# Fitting a nanobody to a winged helix-turn-helix domain

A surface that mixes greasy, aromatic and charged side chains poses two problems at once: a binder must cover the nonpolar groups closely while leaving the polar ones with partners or water. Such a surface was presented here to a 112-residue nanobody (VHH) by an ArnR1-like winged helix-turn-helix domain-containing protein from a Candidatus Bathyarchaeota archaeon. All structures and effects on binding were computed, not measured.

Target sequence: MPHQKPSKLELYVEILRSLEKLQSSNILSIQEATNIEQAFLRRAMSFLEAQNLVRRESVQNETFYMTTPRGDRVSRYFTASPQPEQPNENPLNRLA

Starting nanobody: EVQLVESGGGLVQAGGSLRLSCVASGITISDDLMAWYRQPPGNERDWVATILGDVTGYADSVKGRFTVSRDNAKNTLYLQMNSLEPEDTATYYCWDLDYKIWGQGTLVTVSS

Co-folded model of the target and the binder:
Amino acid sequence: MPHQKPSKLELYVEILRSLEKLQSSNILSIQEATNIEQAFLRRAMSFLEAQNLVRRESVQNETFYMTTPRGDRVSRYFTASPQPEQPNENPLNRLA
Amino acid sequence: EVQLVESGGGLVQAGGSLRLSCVASGITISDDLMAWYRQPPGNERDWVATILGDVTGYADSVKGRFTVSRDNAKNTLYLQMNSLEPEDTATYYCWDLDYKIWGQGTLVTVSS
């Protein structure tokens, strides 16, 4: 992180980016990949799940987390610095 | 018929304030990631502010002066702009990531 402590939003985006790259991961692997403090990470995962950006799945008593389609879109919004395309970019979504 | 309609733009003197509104119709925006962008004359569209849930983020050029907020009862996104400068002159657009739609824009002109 640069010269300032990262904002809550920046940390949430970092979690999403890491999880998108890992595709499916348990909490320990997410913590290792992000180096985020455990108490904050647990709260962040709860927030991300409540926002439908992350979901969980249990496989043989182990919990795995993955991004939802919405989580992927949010991650890419912040990662690729995309300019939302010009007003004519999806005429079906711009019916008026 | 999904659309976003911005309003509240106009001519204001430097140091003044304006509040922009973005009213959504055909969708409910309460949980959407929404953002304000602006396009200064002759320039590209620049990011201004984002809201996701109750978490917000701002471009450095507007931090401390602009505030994004949302009123779910009115299905409306707001941008409160204070301490306006001539460099803030632009057409301001709201954008909804979840529906990938732009509003039509509202012109803000800040005179010295």

Residues are numbered sequentially along each chain, without an antibody numbering scheme. Every mutation was made in the binder, on the best design so far, called the template.

## Trial 1. D32Q

Following D32Q, predicted binding was essentially unaltered. This CDR1 residue only grazed target R70 as either aspartate or glutamine, so its charge apparently contributed little. The starting design remained the template.

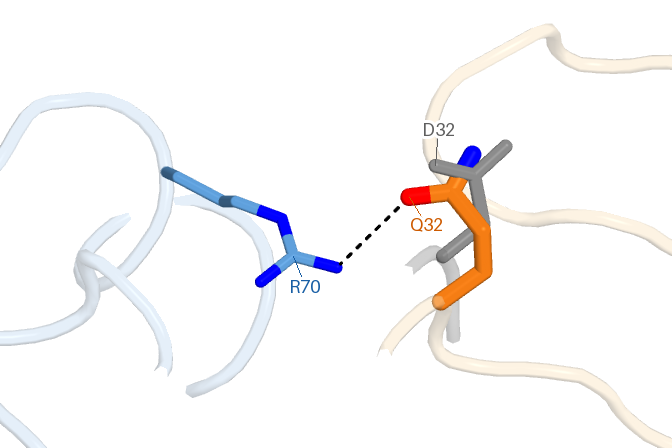
D32Q beside target R70, with the old side chain gray, the new one orange and target residues blue. Throughout, dashed lines are the polar contacts of just the one model drawn; only those that persist from model to model count as bonds in the text.

## Trial 2. L33E, T50N and W95L

The L33E/T50N/W95L variant was predicted to be severely impaired. In the template, L33 lay against target V74, Y77 and F78, T50 hydrogen-bonded to Y77, and W95 rested on Y77 and P84. The variant could not be placed reliably. A carboxylate in this nonpolar patch would be costly, but all three mutations disturbed neighbors of Y77, and none could be singled out.

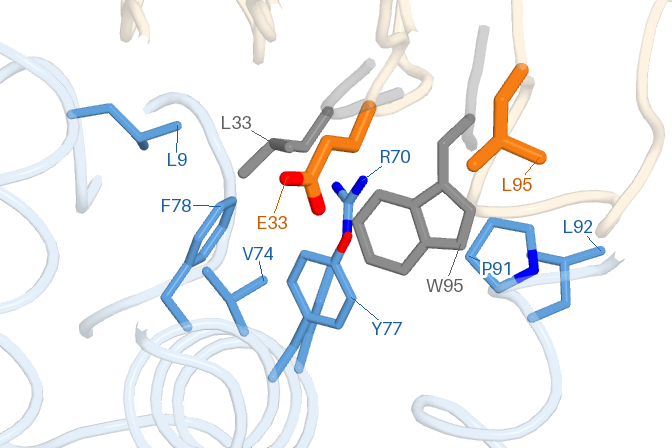
L33E and W95L, with target residues including V74, Y77 and F78.

## Trial 3. T50Q and D98N

T50Q and D98N were introduced together, and the outcome was a steep decline in modelled binding. No dependable pose emerged. Asparagine lacks the charge with which D98 formed a salt bridge to target R70, and the longer glutamine may not have reproduced the hydrogen bond from T50 to target Y77. Either loss could have been responsible.

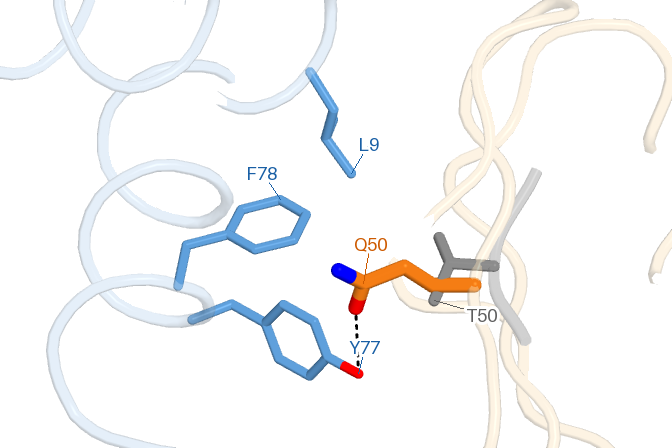
T50Q with target L9, Y77 and F78.

## Trial 4. G57D

Following G57D, predicted binding was enhanced. Glycine in this CDR2 position had scarcely reached target L9, whereas aspartate packed against it. The added contact seemingly outweighed the repulsion expected from nearby target E10. This variant became the template.

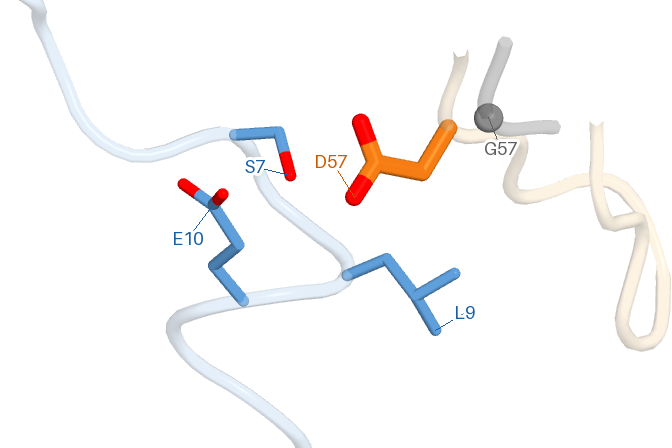
G57D with target S7, L9 and E10.

## Trial 5. W95F

The W95F variant was greatly impaired in computed binding. The CDR3 tryptophan had rested on target P84, and with phenylalanine the binder found no convincing position. Aromatic rings pack well against proline, and the smaller ring may have left too much space in these surroundings.

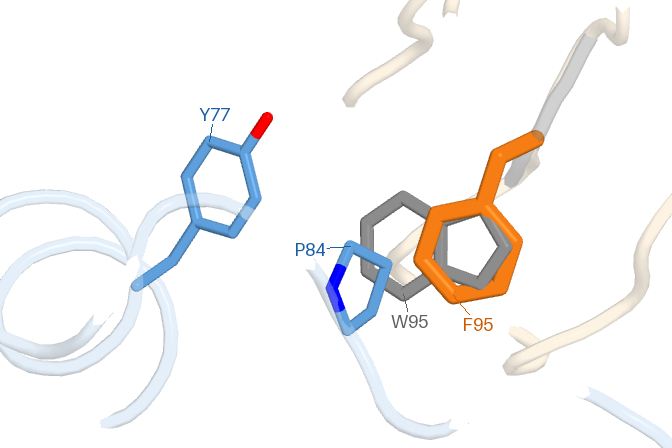
W95F laid onto the earlier design's pose, with target Y77 and P84.

## Trial 6. V55F

V55F was introduced, and predicted binding fell sharply. Valine at this CDR2 position had nestled among target K8, L9, Y12 and F47. The variant gave no trustworthy pose, suggesting that a phenyl ring was too bulky for the niche.

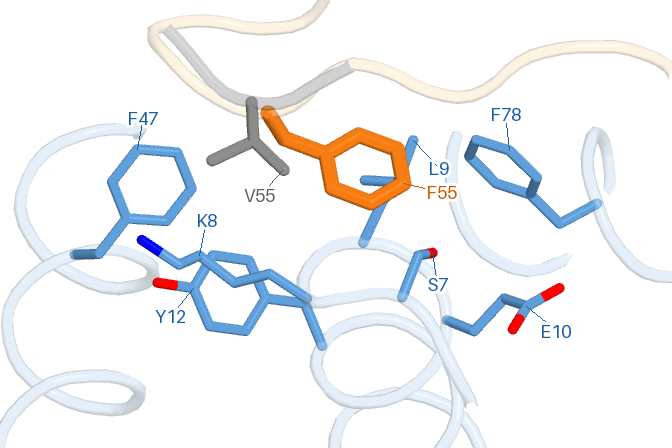
V55F laid onto the earlier design's pose, with target residues including K8, L9, Y12 and F47.

## Trial 7. W95F and K100R

Following W95F and K100R, modelled binding was much reduced. The binder shifted, residue 95 exchanged target P84 for Y77, and binder L33 lost its contact with Y77. K100 had had no steady partner, while R100 approached the like charge of target R94. Since W95F alone had been damaging, the arginine's share was uncertain.

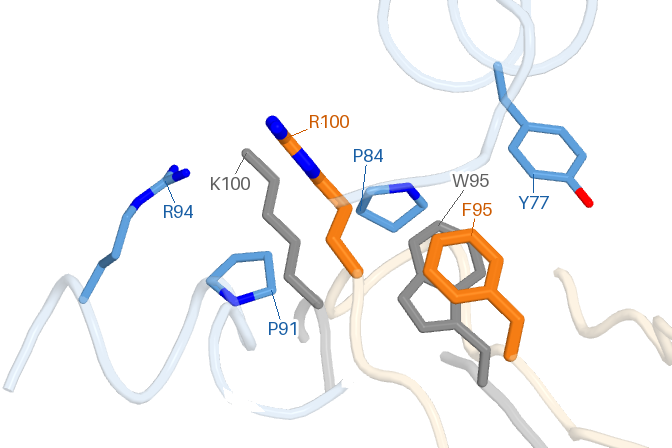
W95F and K100R with target Y77, P84, P91 and R94.

## Trial 8. V55I and W95F

The V55I/W95F variant was predicted to bind far more poorly. Its placement was too uncertain to show whether I55 still fitted the niche beside target Y12 and F47, or F95 reached target P84. W95F alone could account for the decline, so little was learned about isoleucine.

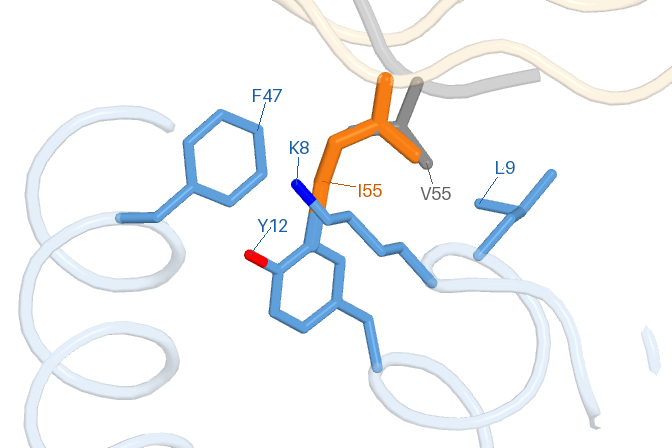
V55I with target K8, L9, Y12 and F47.

## Trial 9. T50H, D54H and W95F

T50H, D54H and W95F were combined, and the predicted outcome was an improvement. H50 preserved threonine's hydrogen bond to target Y77 and its contacts with L9 and F78, and also packed against Y77. H54 lay on target F47, which aspartate had only brushed. In the shifted pose, F95 moved from target P84 to Y77, and binder R45 lost a backbone hydrogen bond to target Q83.

Histidine offers both a flat ring and hydrogen-bonding nitrogens, which suits aromatic partners such as tyrosine. One or both histidines apparently compensated for W95F, showing that a mutation's effect can depend on its companions. All three were carried into the new template.

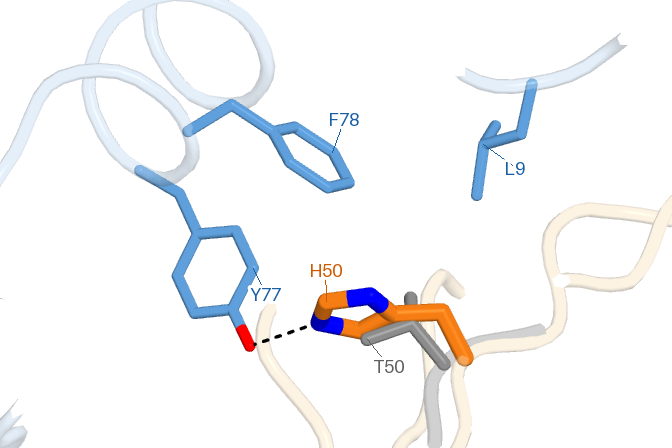
T50H with target L9, Y77 and F78.

## Trial 10. D32H

Following D32H, computed binding was reduced. Histidine, like aspartate, made only marginal contact with target R70. The pose shifted and binder F95 gained contact with target P84, but these changes did not explain the decline.

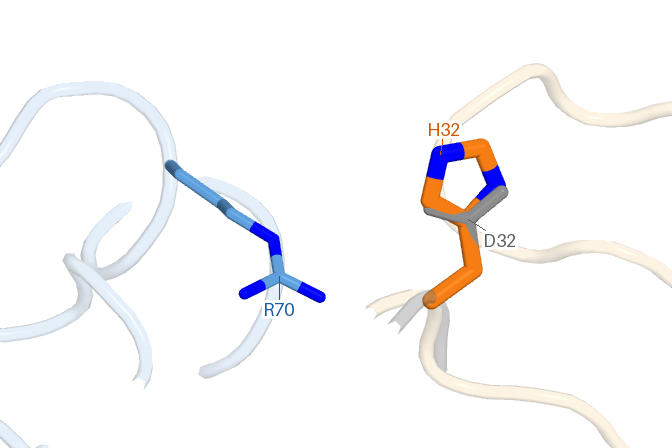
D32H beside target R70.

## Trial 11. H50D and L97D

The H50D/L97D variant was badly impaired in the prediction, and no reliable complex formed. H50 had engaged target L9, Y77 and F78, while L97 in CDR3 covered V74 and Y77. Burying carboxylates against these residues would strip them of water without supplying a countercharge, a likely reason for the loss.

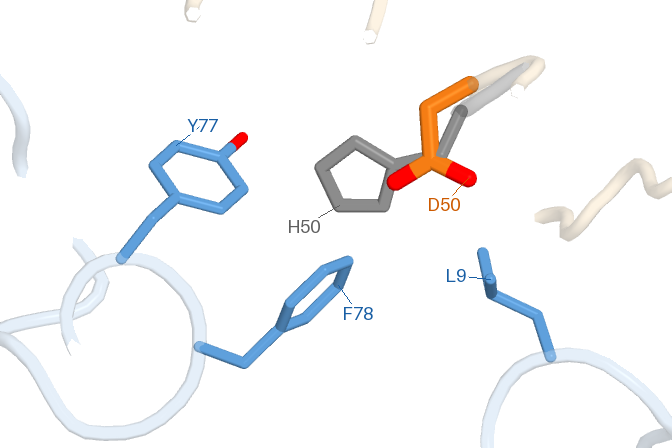
H50D laid onto the earlier design's pose, with target L9, Y77 and F78.

## Trial 12. D31Q, V55W and D57M

D31Q, V55W and D57M were made together, and predicted binding declined greatly. Q31 kept its backbone hydrogen bond to target R70 and added a hydrogen bond to Q51. W55 touched the same residues as valine had. M57 gave up aspartate's hydrogen bond to target S7 but spread over L9, E10, F78 and P84.

The binder shifted, however, separating its H50, L52 and H54 from target L9, L53 and F47, respectively. The larger side chains may have gained their contacts by prying CDR2 out of place.

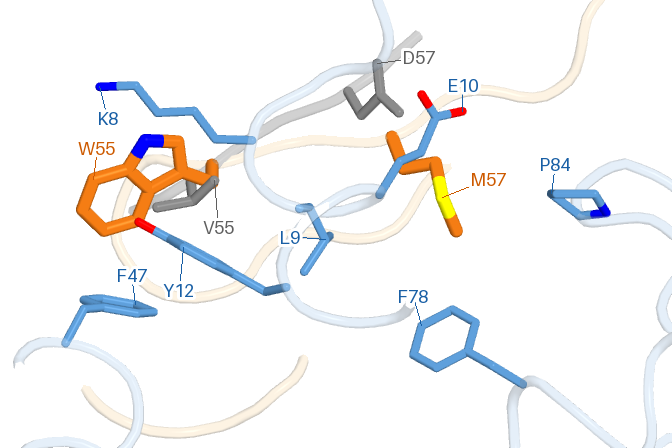
V55W and D57M, with target residues including L9, E10, Y12, F47 and F78.

## Trial 13. G53N and H54F

Following G53N and H54F, modelled binding was strongly reduced, and the pose was unresolved. Binder G53 had only skimmed target Q51, while H54 rested on F47. The CDR2 loop may have needed glycine's backbone freedom, or phenylalanine may have fitted poorly; the trial could not distinguish these possibilities.

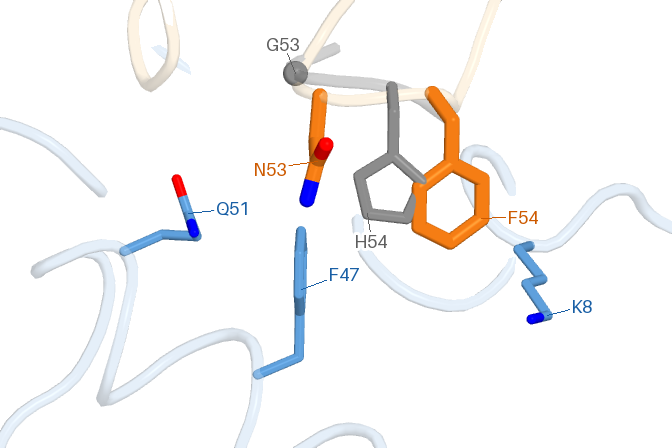
G53N and H54F with target K8, F47 and Q51.

## Trial 14. D32S, L33W and I101Y

The D32S/L33W/I101Y variant was predicted to be much weaker. Residue 32 stayed marginal, and residue 101 still lacked a steady partner. W33 kept leucine's contact with target V74 but traded Y77 and F78 for L9, Y12 and L53. As the binder moved, its H50 lost target Y77 and its L97 lost V74, despite new contacts elsewhere. Tryptophan's bulk was the likeliest cause, although it was not tested alone.

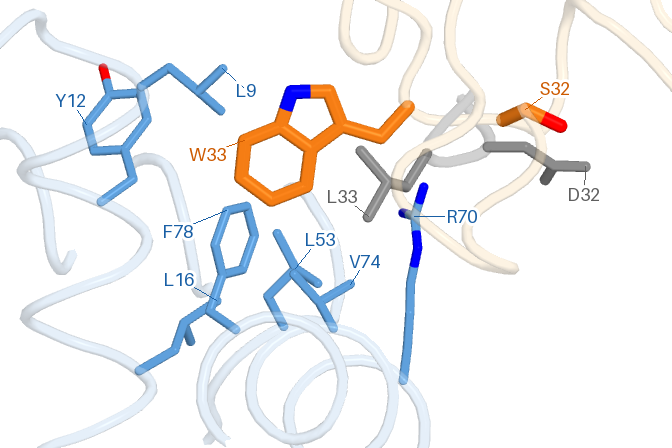
L33W and D32S, with target residues including L9, Y12, L53, R70 and V74.

## Trial 15. V55I

V55I was introduced alone, with no appreciable change in predicted binding. Although the pose shifted, isoleucine retained valine's contacts with target K8, L9, Y12 and F47. The niche apparently accepted one more carbon without rewarding it, and the template kept valine.

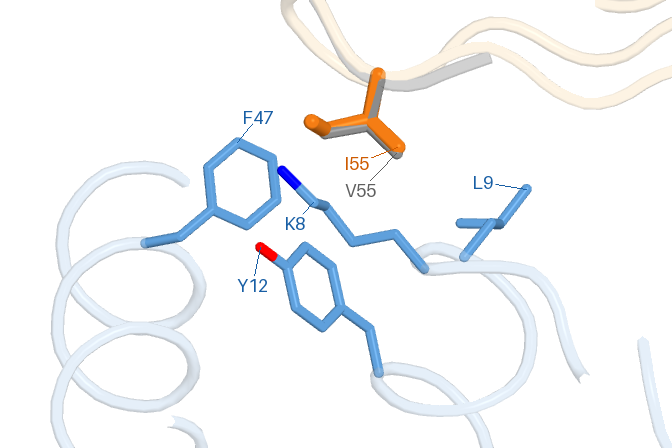
V55I with target K8, L9, Y12 and F47.

## Trial 16. D31F and H50T

Following D31F and H50T, computed binding was greatly reduced, with no credible pose. D31 had bonded to target R70 through its backbone, and H50 had covered target L9, Y77 and F78. The reversion restored the T50/F95 pairing that fared poorly in trials 5, 7 and 8. This suggested that F95 depended on H50, although D31F might also have contributed.

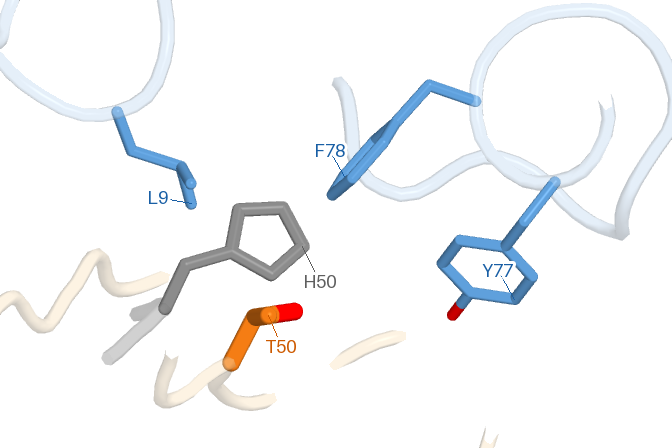
H50T with target L9, Y77 and F78.

## Trial 17. S30G and L97M

The S30G/L97M variant was improved in predicted binding. Residue 30 had no steady target contact before or after, and methionine covered target V74 and Y77 as leucine had. The gains lay elsewhere: binder V2 formed a backbone hydrogen bond to target N93, and binder Y37 and I101 packed on target P82 and L92, respectively. Added flexibility from either mutation may have allowed a closer fit. Both entered the template.

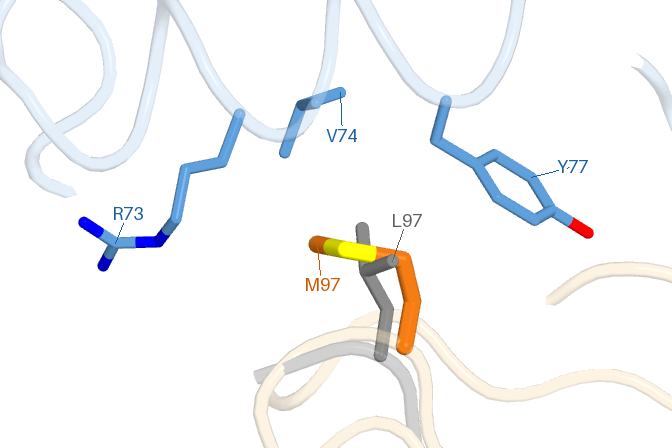
L97M with target R73, V74 and Y77.

## Trial 18. D31Q and V55I

D31Q and V55I were combined, and predicted binding stayed about the same. Q31 hydrogen-bonded to target Q51, which aspartate had packed against, and kept its backbone bond to R70. I55 preserved valine's contacts. Binder V2 lost its bond to target N93, and binder I101 its contact with L92, perhaps offsetting any gain. The template was retained.

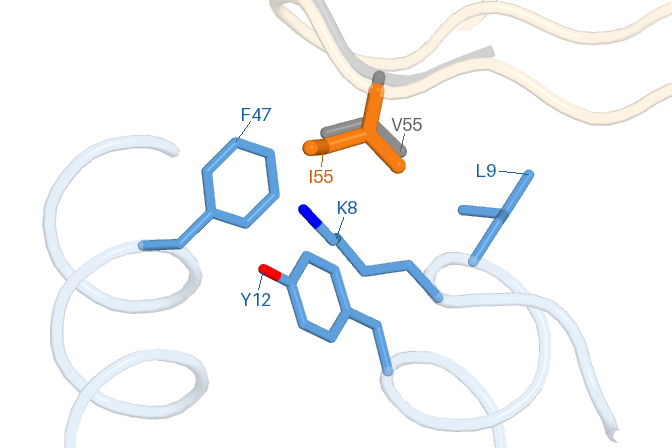
V55I with target K8, L9, Y12 and F47.

## The resulting design

The best design came from trial 17 and carried S30G, T50H, D54H, G57D, W95F and L97M. It was predicted to bind far better than the starting nanobody, with a confidently modelled interface.

Final sequence: EVQLVESGGGLVQAGGSLRLSCVASGITIGDDLMAWYRQPPGNERDWVAHILGHVTDYADSVKGRFTVSRDNAKNTLYLQMNSLEPEDTATYYCFDMDYKIWGQGTLVTVSS

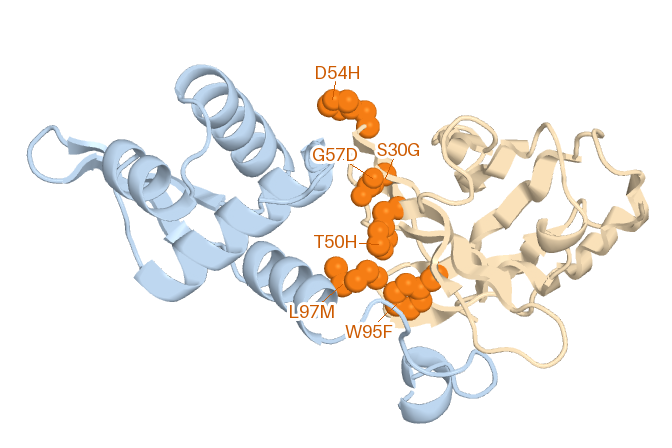
The final complex, with the target pale blue, the binder pale orange and side chains that differ from the start as orange spheres.

## What this target asks of a binder

The predictions favored close coverage of target V74, Y77 and F78. The binder supplied a leucine at 33, a flexible nonpolar chain at 97, a hydrogen-bonding histidine at 50 and an aromatic ring at 95. Phenylalanine at 95 was favorable only alongside H50 and H54. On the neighboring surface, the models favored a compact branched residue at binder 55, with H54 against target F47 and D57 beside target S7 and L9.

At the edges, the favored design paired binder D98 and the backbone of D31 with target R70. Framework residues Y37, R45 and W102 held the target's C-terminal segment, and Y37 also hydrogen-bonded to target Y77.

The predictions disfavored aromatic bulk at binder 55 and histidine at 32. Less certainly, because these changes came in combinations, they argued against acids at 33, 50 or 97, tryptophan at 33, replacing G53 and removing the charge at 98.